User: The target is Ycf54, from Phaeophyceae, and the binder is a nanobody.
Target sequence: MKIKKSVTTTYYFILASDKFLLKDEPLEEVLRERVQHYQRVEKSIDFWLVQSPQFYTSDEFSYLRINLPNISECTAIISTEKSFITWLKLRFNNVAVGHFLAPTNEIPNPLGSY
Starting nanobody: DVQLVESGGGLVQPGGSLRLSCAASESIFRLGAMAWYRQGPGEQRELVAVIWSKLETNYADSVKGRFTISRDNAKNMVYLLMSNLRPEDTAVYYCNRLGSIPWGQGTQVTVSS

Here is the predicted structure of the unmutated complex.
């Protein structure tokens, strides 16, 4: 059946350059471990990999853009589960971490990509 | 734009086989792991199989030994070969890059006598 109209939700993220996250780090190995865990406990996957994330252009994240100014070279992993993002931060130590509310006027599409 | 087209579903008897296909845009396909999900009536979408960029695979316990995921990187295609189908495999099947949205329309698989 149709779900009710969406409500504003908190999204948590890690963010890093494409080079760091997709090429230099063993991202697939980390995600594979998590996928195996979710399958063992029959939990639904609740994360998204978003290249060039639209949320990153929000004024709220201007401080992050000092070190990563080129949005077209950035990737985020986004989830509504804070604990998953916390776990990722521990595994990838050198990524930006944050959260945002969406949908809002400034971030109308939480999972949008350029 | 990212585009995904699933096909190959249909009505099949228990014990039968089907091969699902997924055509993905070049950009989505080149960026990593591809996956098949399914959603049965009144159920949450569940991960069925993953094929990683180095061709390693993961399967849900319910389909191990019966389903095989594969990919053809030259054609940007992902496949799911389903064997020994059971009524509980009835679902709409979706492919996508692992962790990505939006979803395609999916392809219906119905296992019934």
């Amino acid at each position: 059946m149709k779900i009710k109209k969406s409500v504003t939700t908190t999204y948590y993220f890690i963010l890093a350059s494409d080079k760091f996250l997709l090429k230099d780090e063993p991202l697939e190995e980390v995600l594979r471990e998590r996928v195996q865990h979710y399958q063992r406990v029959e939990k639904s996957i609740d994360f998204w990999l978003v290249q060039s994330p639209q949320f990153y252009t929000s004024d709220e994240f201007s401080y992050l853009r000092i070190n990563l100014p080129n949005i077209s070279e950035c990737t985020a992993i986004i989830s509504t589960e804070k604990s998953f993002i916390t776990w990722l931060k521990l595994r990838f130590n050198n990524v930006a971490v944050g959260h945002f509310l969406a949908p809002t006027n400034e971030i109308p599409n939480p999972l949008g990509s350029y | 734009d990212v585009q995904l087209v699933e096909s190959g579903g249909g009505l099949v008897q228990p014990g039968g086989s089907l091969r699902l296909s997924c055509a993905a845009s070049e950009s989505i396909f080149r960026l990593g792991a591809m996956a098949w999900y399914r959603q049965g009536p009144g159920e949450q979408r569940e991960l069925v199989a993953v094929i990683w960029s180095k061709l390693e695979t993961n399967y849900a316990d319910s389909v191990k030994g019966r389903f095989t995921i594969s990919r053809d990187n030259a054609k940007n295609m992902v496949y799911l070969l389903m064997s020994n189908l059971r009524p509980e495999d009835t679902a709409v099947y979706y492919c996508n890059r692992l962790g990505s949205i939006p979803w395609g329309q999916g392809t219906q698989v119905t296992v019934s006598s």
The structures and outcomes discussed here are all computed; no experiment has tested any of them. Does replacing L31 with F, G32 with A and R97 with Y together leave the binding affinity of the nanobody intact?

Advisor: No, predicted affinity drops, so the baseline stays as it is. In the starting design, L31 and G32 in CDR1 only graze target Q51 and E28, and R97 in CDR3 lightly touches strand residues L49 and Q51. With all three replacements the model finds no placement it trusts, so the contacts can't say which one does the harm.

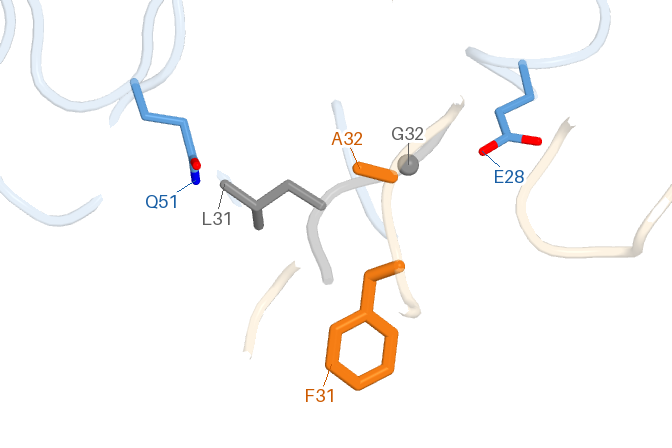
L31F and G32A near target E28 and Q51, with the old side chains gray, the new ones orange and the target's residues blue. The close-ups each come from a single predicted structure, whose polar contacts are dashed; the description keeps to bonds found in a majority of the models.

User: Is this binder improved by L98G, in CDR3?

Advisor: It appears not; binding is predicted to worsen, and the baseline is kept. L98 rests against V35, on a helix of the target. Glycine has no side chain to offer there, and the complex no longer settles into a dependable pose. Losing that greasy contact is the likely reason.

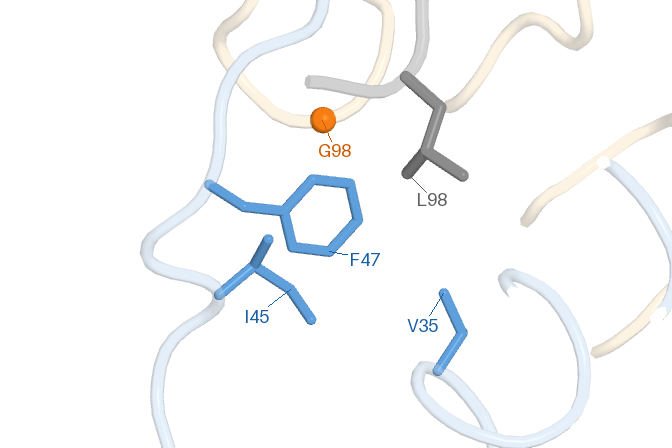
L98G, laid onto the earlier pose, with target V35, I45 and F47.

User: Statement: W52Q, E56W and Y59W, all in CDR2, would impair recognition of the target. True?

Advisor: True, recognition is predicted to be impaired, and the baseline doesn't change. W52 lies along the target helix, against E28, L31, R32 and V35, while E56 forms a salt bridge with target R32. Y59 makes only slight contact with Q39. The design puts an uncharged ring where the acid was, which probably costs the salt bridge, but the pose is unreliable and the three effects can't be separated.

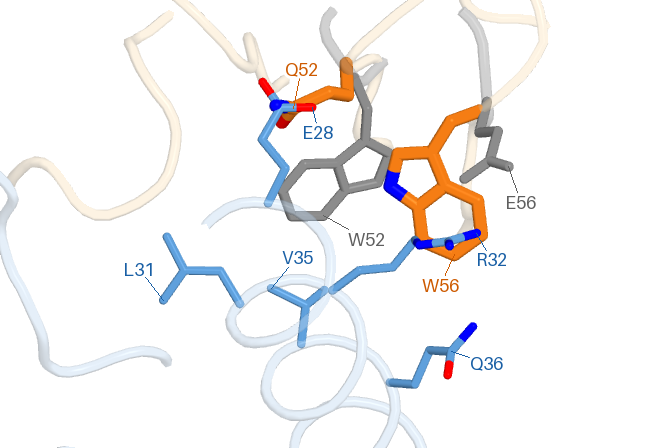
W52Q and E56W, laid onto the earlier pose, with target E28, L31, R32, V35 and Q36.

User: Would you expect A33N, W52L and G99E to loosen this binder's hold on the target?

Advisor: Yes, the hold is predicted to loosen, and the baseline stands. A33 just reaches target E28, W52 covers the helix, and G99 pairs backbone to backbone with L49 on a target strand. None of these contacts can be traced in the new design, whose placement is uncertain. A bulky, charged side chain at 99 may sit poorly against that strand, though the other two replacements could be responsible instead.

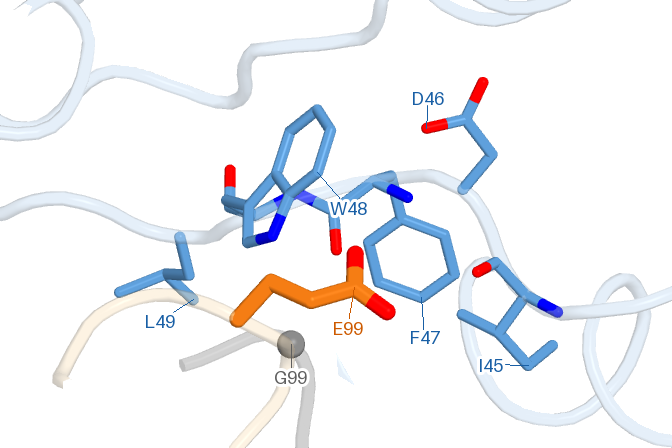
G99E, laid onto the earlier pose, with target I45, D46, F47, W48 and L49.

User: Does the combination L31W, G99A and I101V leave binding affinity intact?

Advisor: No, affinity is predicted to increase, and by a large margin. This design becomes the baseline. L31 hardly met the target, whereas W31 lies against L22, L27 and L49. A99 keeps the backbone pairing with L49 and adds contacts with F47 and W48, while V101 still touches L111, as I101 did. The extra nonpolar contact plausibly helps, but the gain belongs to the three replacements together.

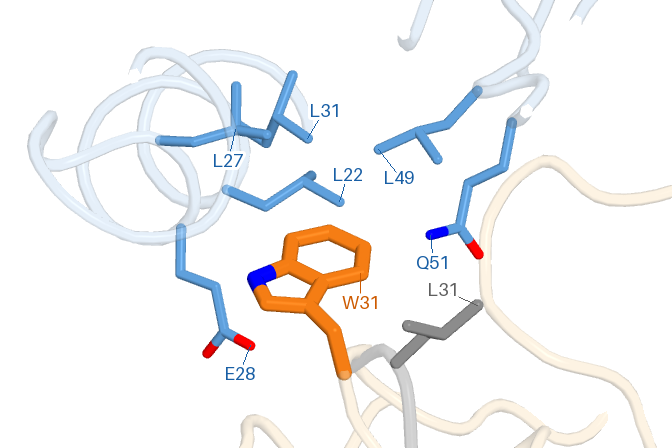
L31W with target L22, L27, E28, L31, L49 and Q51.

User: Is the new baseline improved by S53H, in CDR2?

Advisor: It appears not; binding is predicted to become far worse, and the baseline is retained. S53 hydrogen-bonds to target E28 through both its backbone and its side chain. With histidine the model gives no trustworthy pose. The larger ring may not fit where the small serine did, at least with W52 beside it.

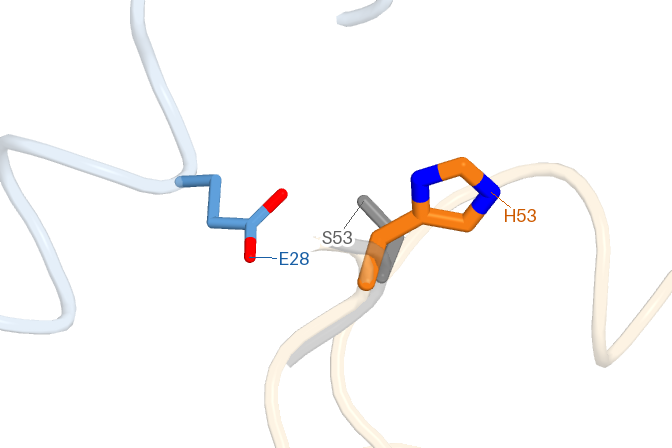
S53H with target E28.

User: Statement: S53D, at the same position, would impair recognition of the target. True?

Advisor: True, recognition is predicted to be impaired, so the baseline holds. D53 keeps the backbone hydrogen bond to target E28, and neighbouring K54 gains one of its own. But the serine side chain's hydrogen bond is gone, and an acid now sits close to the acidic E28. Repulsion between like charges is the likely cost.

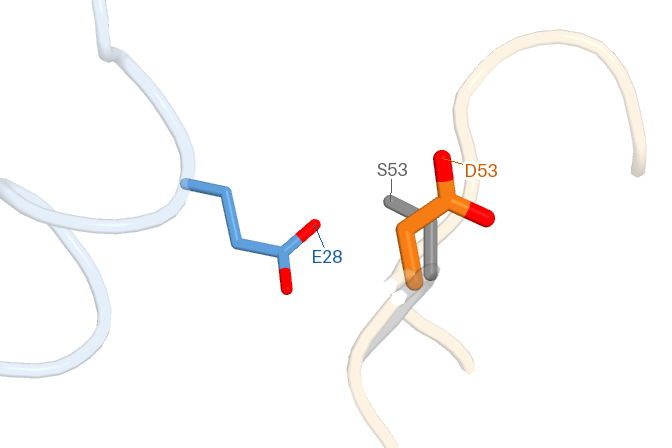
S53D with target E28.

User: Would you expect S100N, in CDR3, to loosen the hold?

Advisor: Yes, it is predicted to loosen, and the baseline is unchanged. The contacts don't explain why: S100 lightly touches target L49, and N100 does the same.

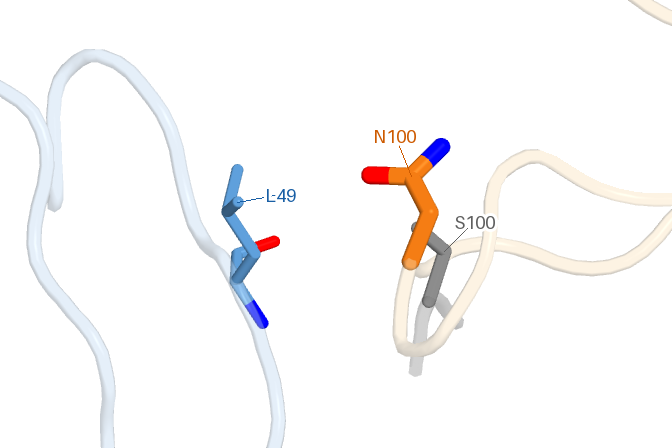
S100N with target L49.

User: Does W52N leave binding affinity intact?

Advisor: No, affinity is predicted to increase greatly, and this design is the new baseline. That may surprise, since W52 covers four helix residues and N52 only brushes E28. But the whole nanobody shifts. W31 leaves L49 and now lies against D18, K19 and K23 of the target, while L47's contact with I45 and S53's backbone hydrogen bond to E28 disappear. A smaller side chain at 52 probably makes room for this new arrangement.

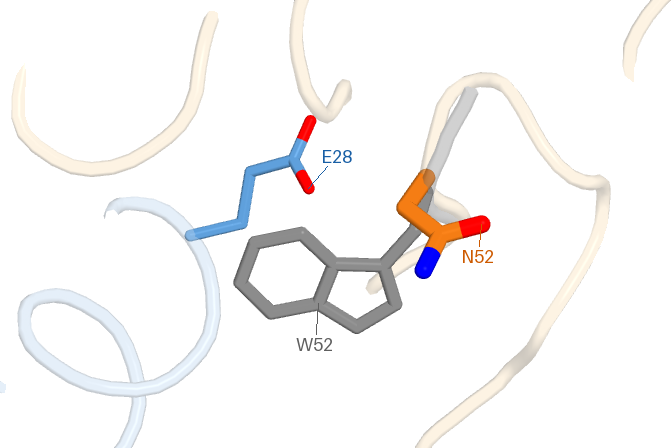
W52N with target E28, the old binder laid onto the new pose.

User: Is this shifted binder improved by R97L?

Advisor: It appears not; the model predicts far worse binding, and the baseline remains. In the shifted pose R97 rests on target L49 and Q51 and hydrogen-bonds to Q51. Leucine is nonpolar and can't make that hydrogen bond, which is a likely reason that no reliable pose emerges.

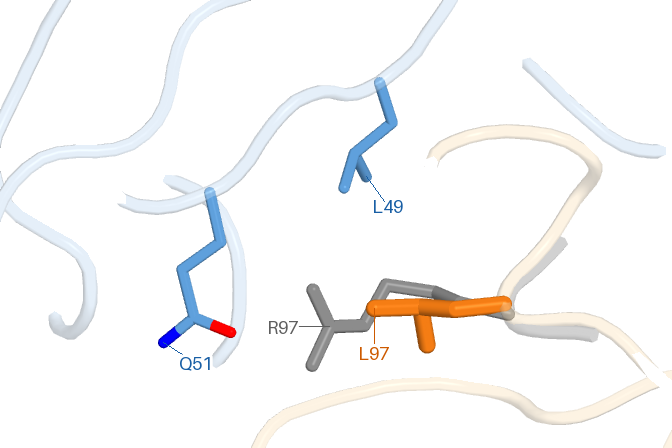
R97L, laid onto the earlier pose, with target L49 and Q51.

User: S53H again, this time on the shifted baseline. Statement: it would impair recognition of the target. True?

Advisor: Not true; recognition is predicted to improve, and the design becomes the baseline. S53 now does little more than graze E28, so there is less to lose than before. H53 reaches target K23 and rests against it. That added contact probably accounts for the gain, and it shows how the value of a side chain can depend on the pose around it.

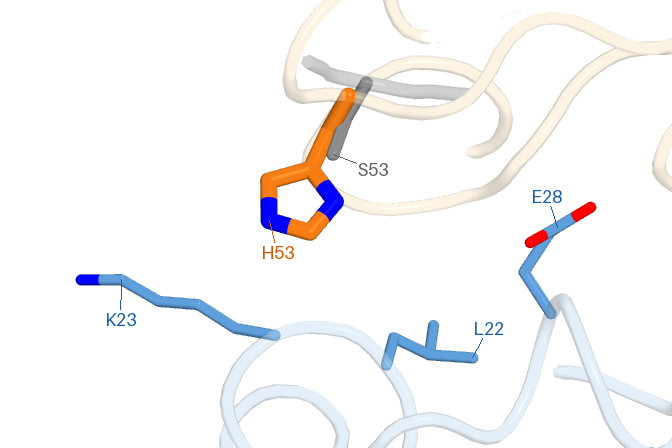
S53H in the shifted pose, with target L22, K23 and E28.

User: Would you expect S100Q to loosen the hold?

Advisor: Yes, the predicted loosening is large, and the baseline stays. In this pose the S100 side chain hydrogen-bonds to the backbone of target L49. Q100 only skims L49, and neighbouring A99 loses its contact with target L31. Glutamine is also polar, so its greater size is the likelier problem.

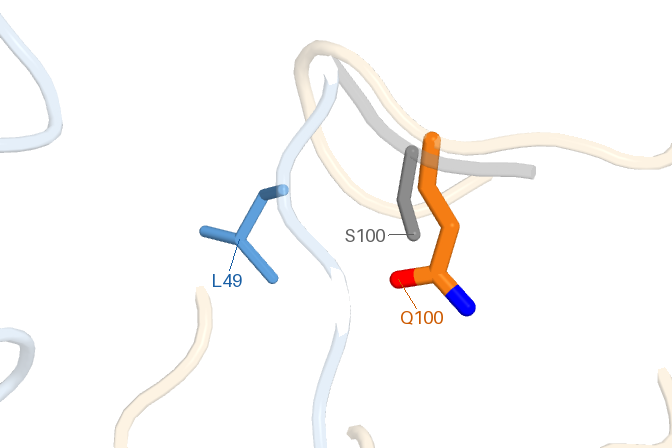
S100Q with target L49.

User: Does S27I, in CDR1, leave binding affinity intact?

Advisor: No, affinity is predicted to drop sharply, and the baseline is kept. S27 makes only slight contact with target Q51, so little is visibly at stake. The variant has no dependable pose, and the contacts leave the size of the loss unexplained.

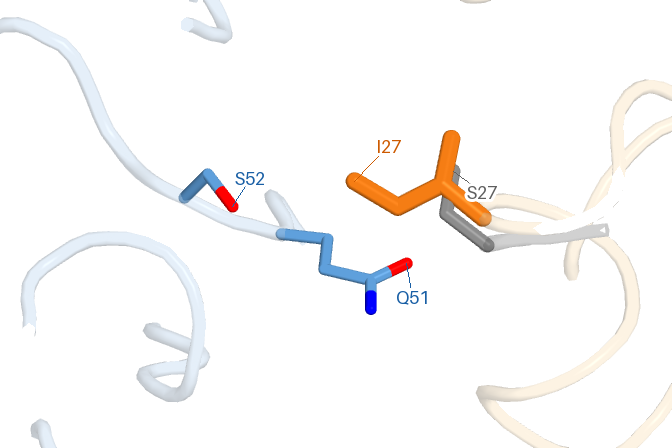
S27I, laid onto the earlier pose, with target Q51 and S52.

User: Is this binder improved by N52L, L98A and V101T together?

Advisor: It appears not; binding is predicted to be far worse, and the baseline doesn't move. L98 lies against E28, L31 and R32 on the target helix, V101 against W48 and L111, and N52 barely meets E28. Alanine is smaller than leucine, and threonine more polar than valine, so lost nonpolar contact is a fair guess. With no settled pose, the blame can't be divided.

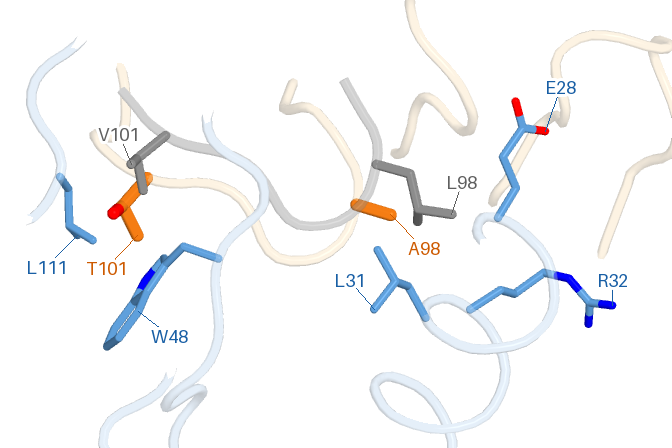
L98A and V101T with target E28, L31, R32, W48 and L111.

User: Statement: N58Q, S100Y and V101W would impair recognition of the target. True?

Advisor: True, the predicted impairment is large, and the baseline is retained. Many contacts survive: Q58 still meets R32, and W101 still covers W48 and L111. Y100 even spreads over L49 and Q51. But N58's hydrogen bond to target Q36 and S100's to the backbone of L49 are lost, as are V50's contact with E28 and L98's with L31. The larger side chains may push the loops out of place, though no single replacement can be singled out.

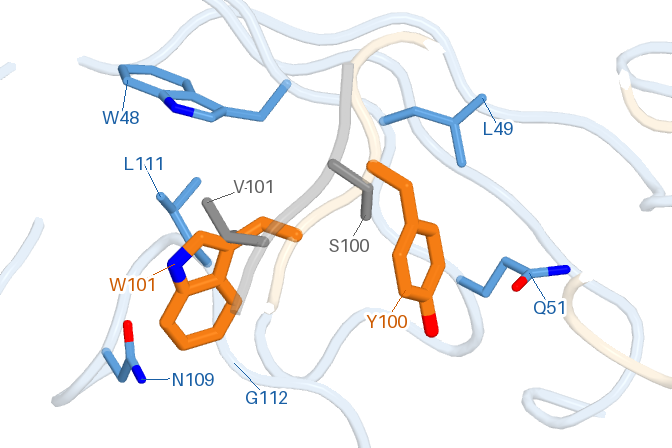
S100Y and V101W with target W48, L49, Q51, N109, L111 and G112.

User: Would you expect W31L, N52W and V101L to loosen the hold?

Advisor: Yes, it is predicted to loosen greatly, so the baseline stands. The pose shifts again. W52 regains E28, L31, R32 and V35, but L31 merely grazes L22 and Q51 where W31 had covered D18, K19, L22 and K23. L101 has no steady contact, and L47 loses V35 and its backbone hydrogen bond to Q39. The recovered helix contacts apparently don't make up for these losses, which the three replacements share.

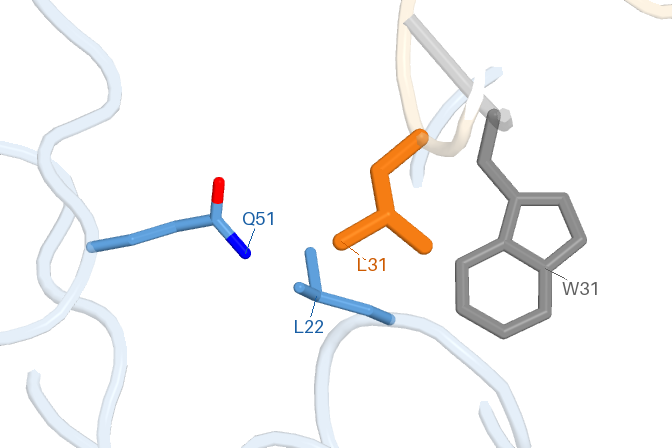
W31L with target L22 and Q51, the old binder laid onto the new pose.

User: Which design is the best overall, then?

Advisor: The one carrying L31W, G99A, I101V, W52N and S53H, predicted to bind far better than the starting nanobody, in a confident pose.
Final sequence: DVQLVESGGGLVQPGGSLRLSCAASESIFRWGAMAWYRQGPGEQRELVAVINHKLETNYADSVKGRFTISRDNAKNMVYLLMSNLRPEDTAVYYCNRLASVPWGQGTQVTVSS

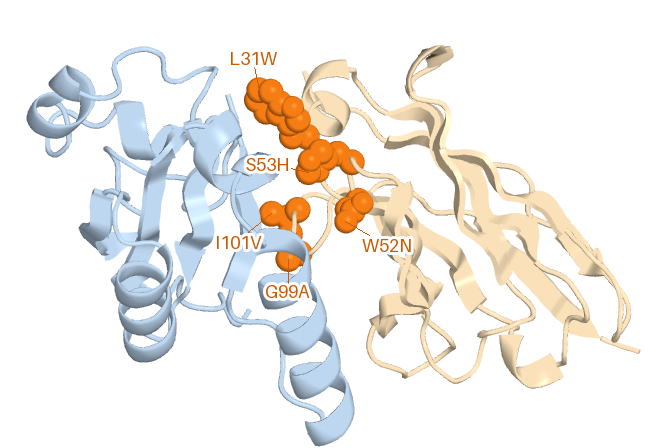
The whole final complex, target pale blue and binder pale orange, with the side chains that differ from the start as orange spheres.

User: What does this target want from a binder?

Advisor: The predictions favor a broad aromatic side chain at 31, lying on the helix around D18, K19, L22 and K23. They favor a small polar residue at 52, where N52 lets that pose form. H53 suits K23, but only once the pose has shifted; an acid there faces E28.

In CDR3, they favor keeping R97 for Q51, a nonpolar side chain of leucine's size at 98 against the helix, and small residues at 99 and 100 beside the L49 strand. S100 fares worse as N or Q, and also as Y in a combined design. V101 suits W48 and L111, though its alternatives were only modelled alongside other replacements. N58, which bonds to Q36, also looks worth keeping, with the same doubt. S27 is best left alone, for reasons the contacts don't reveal.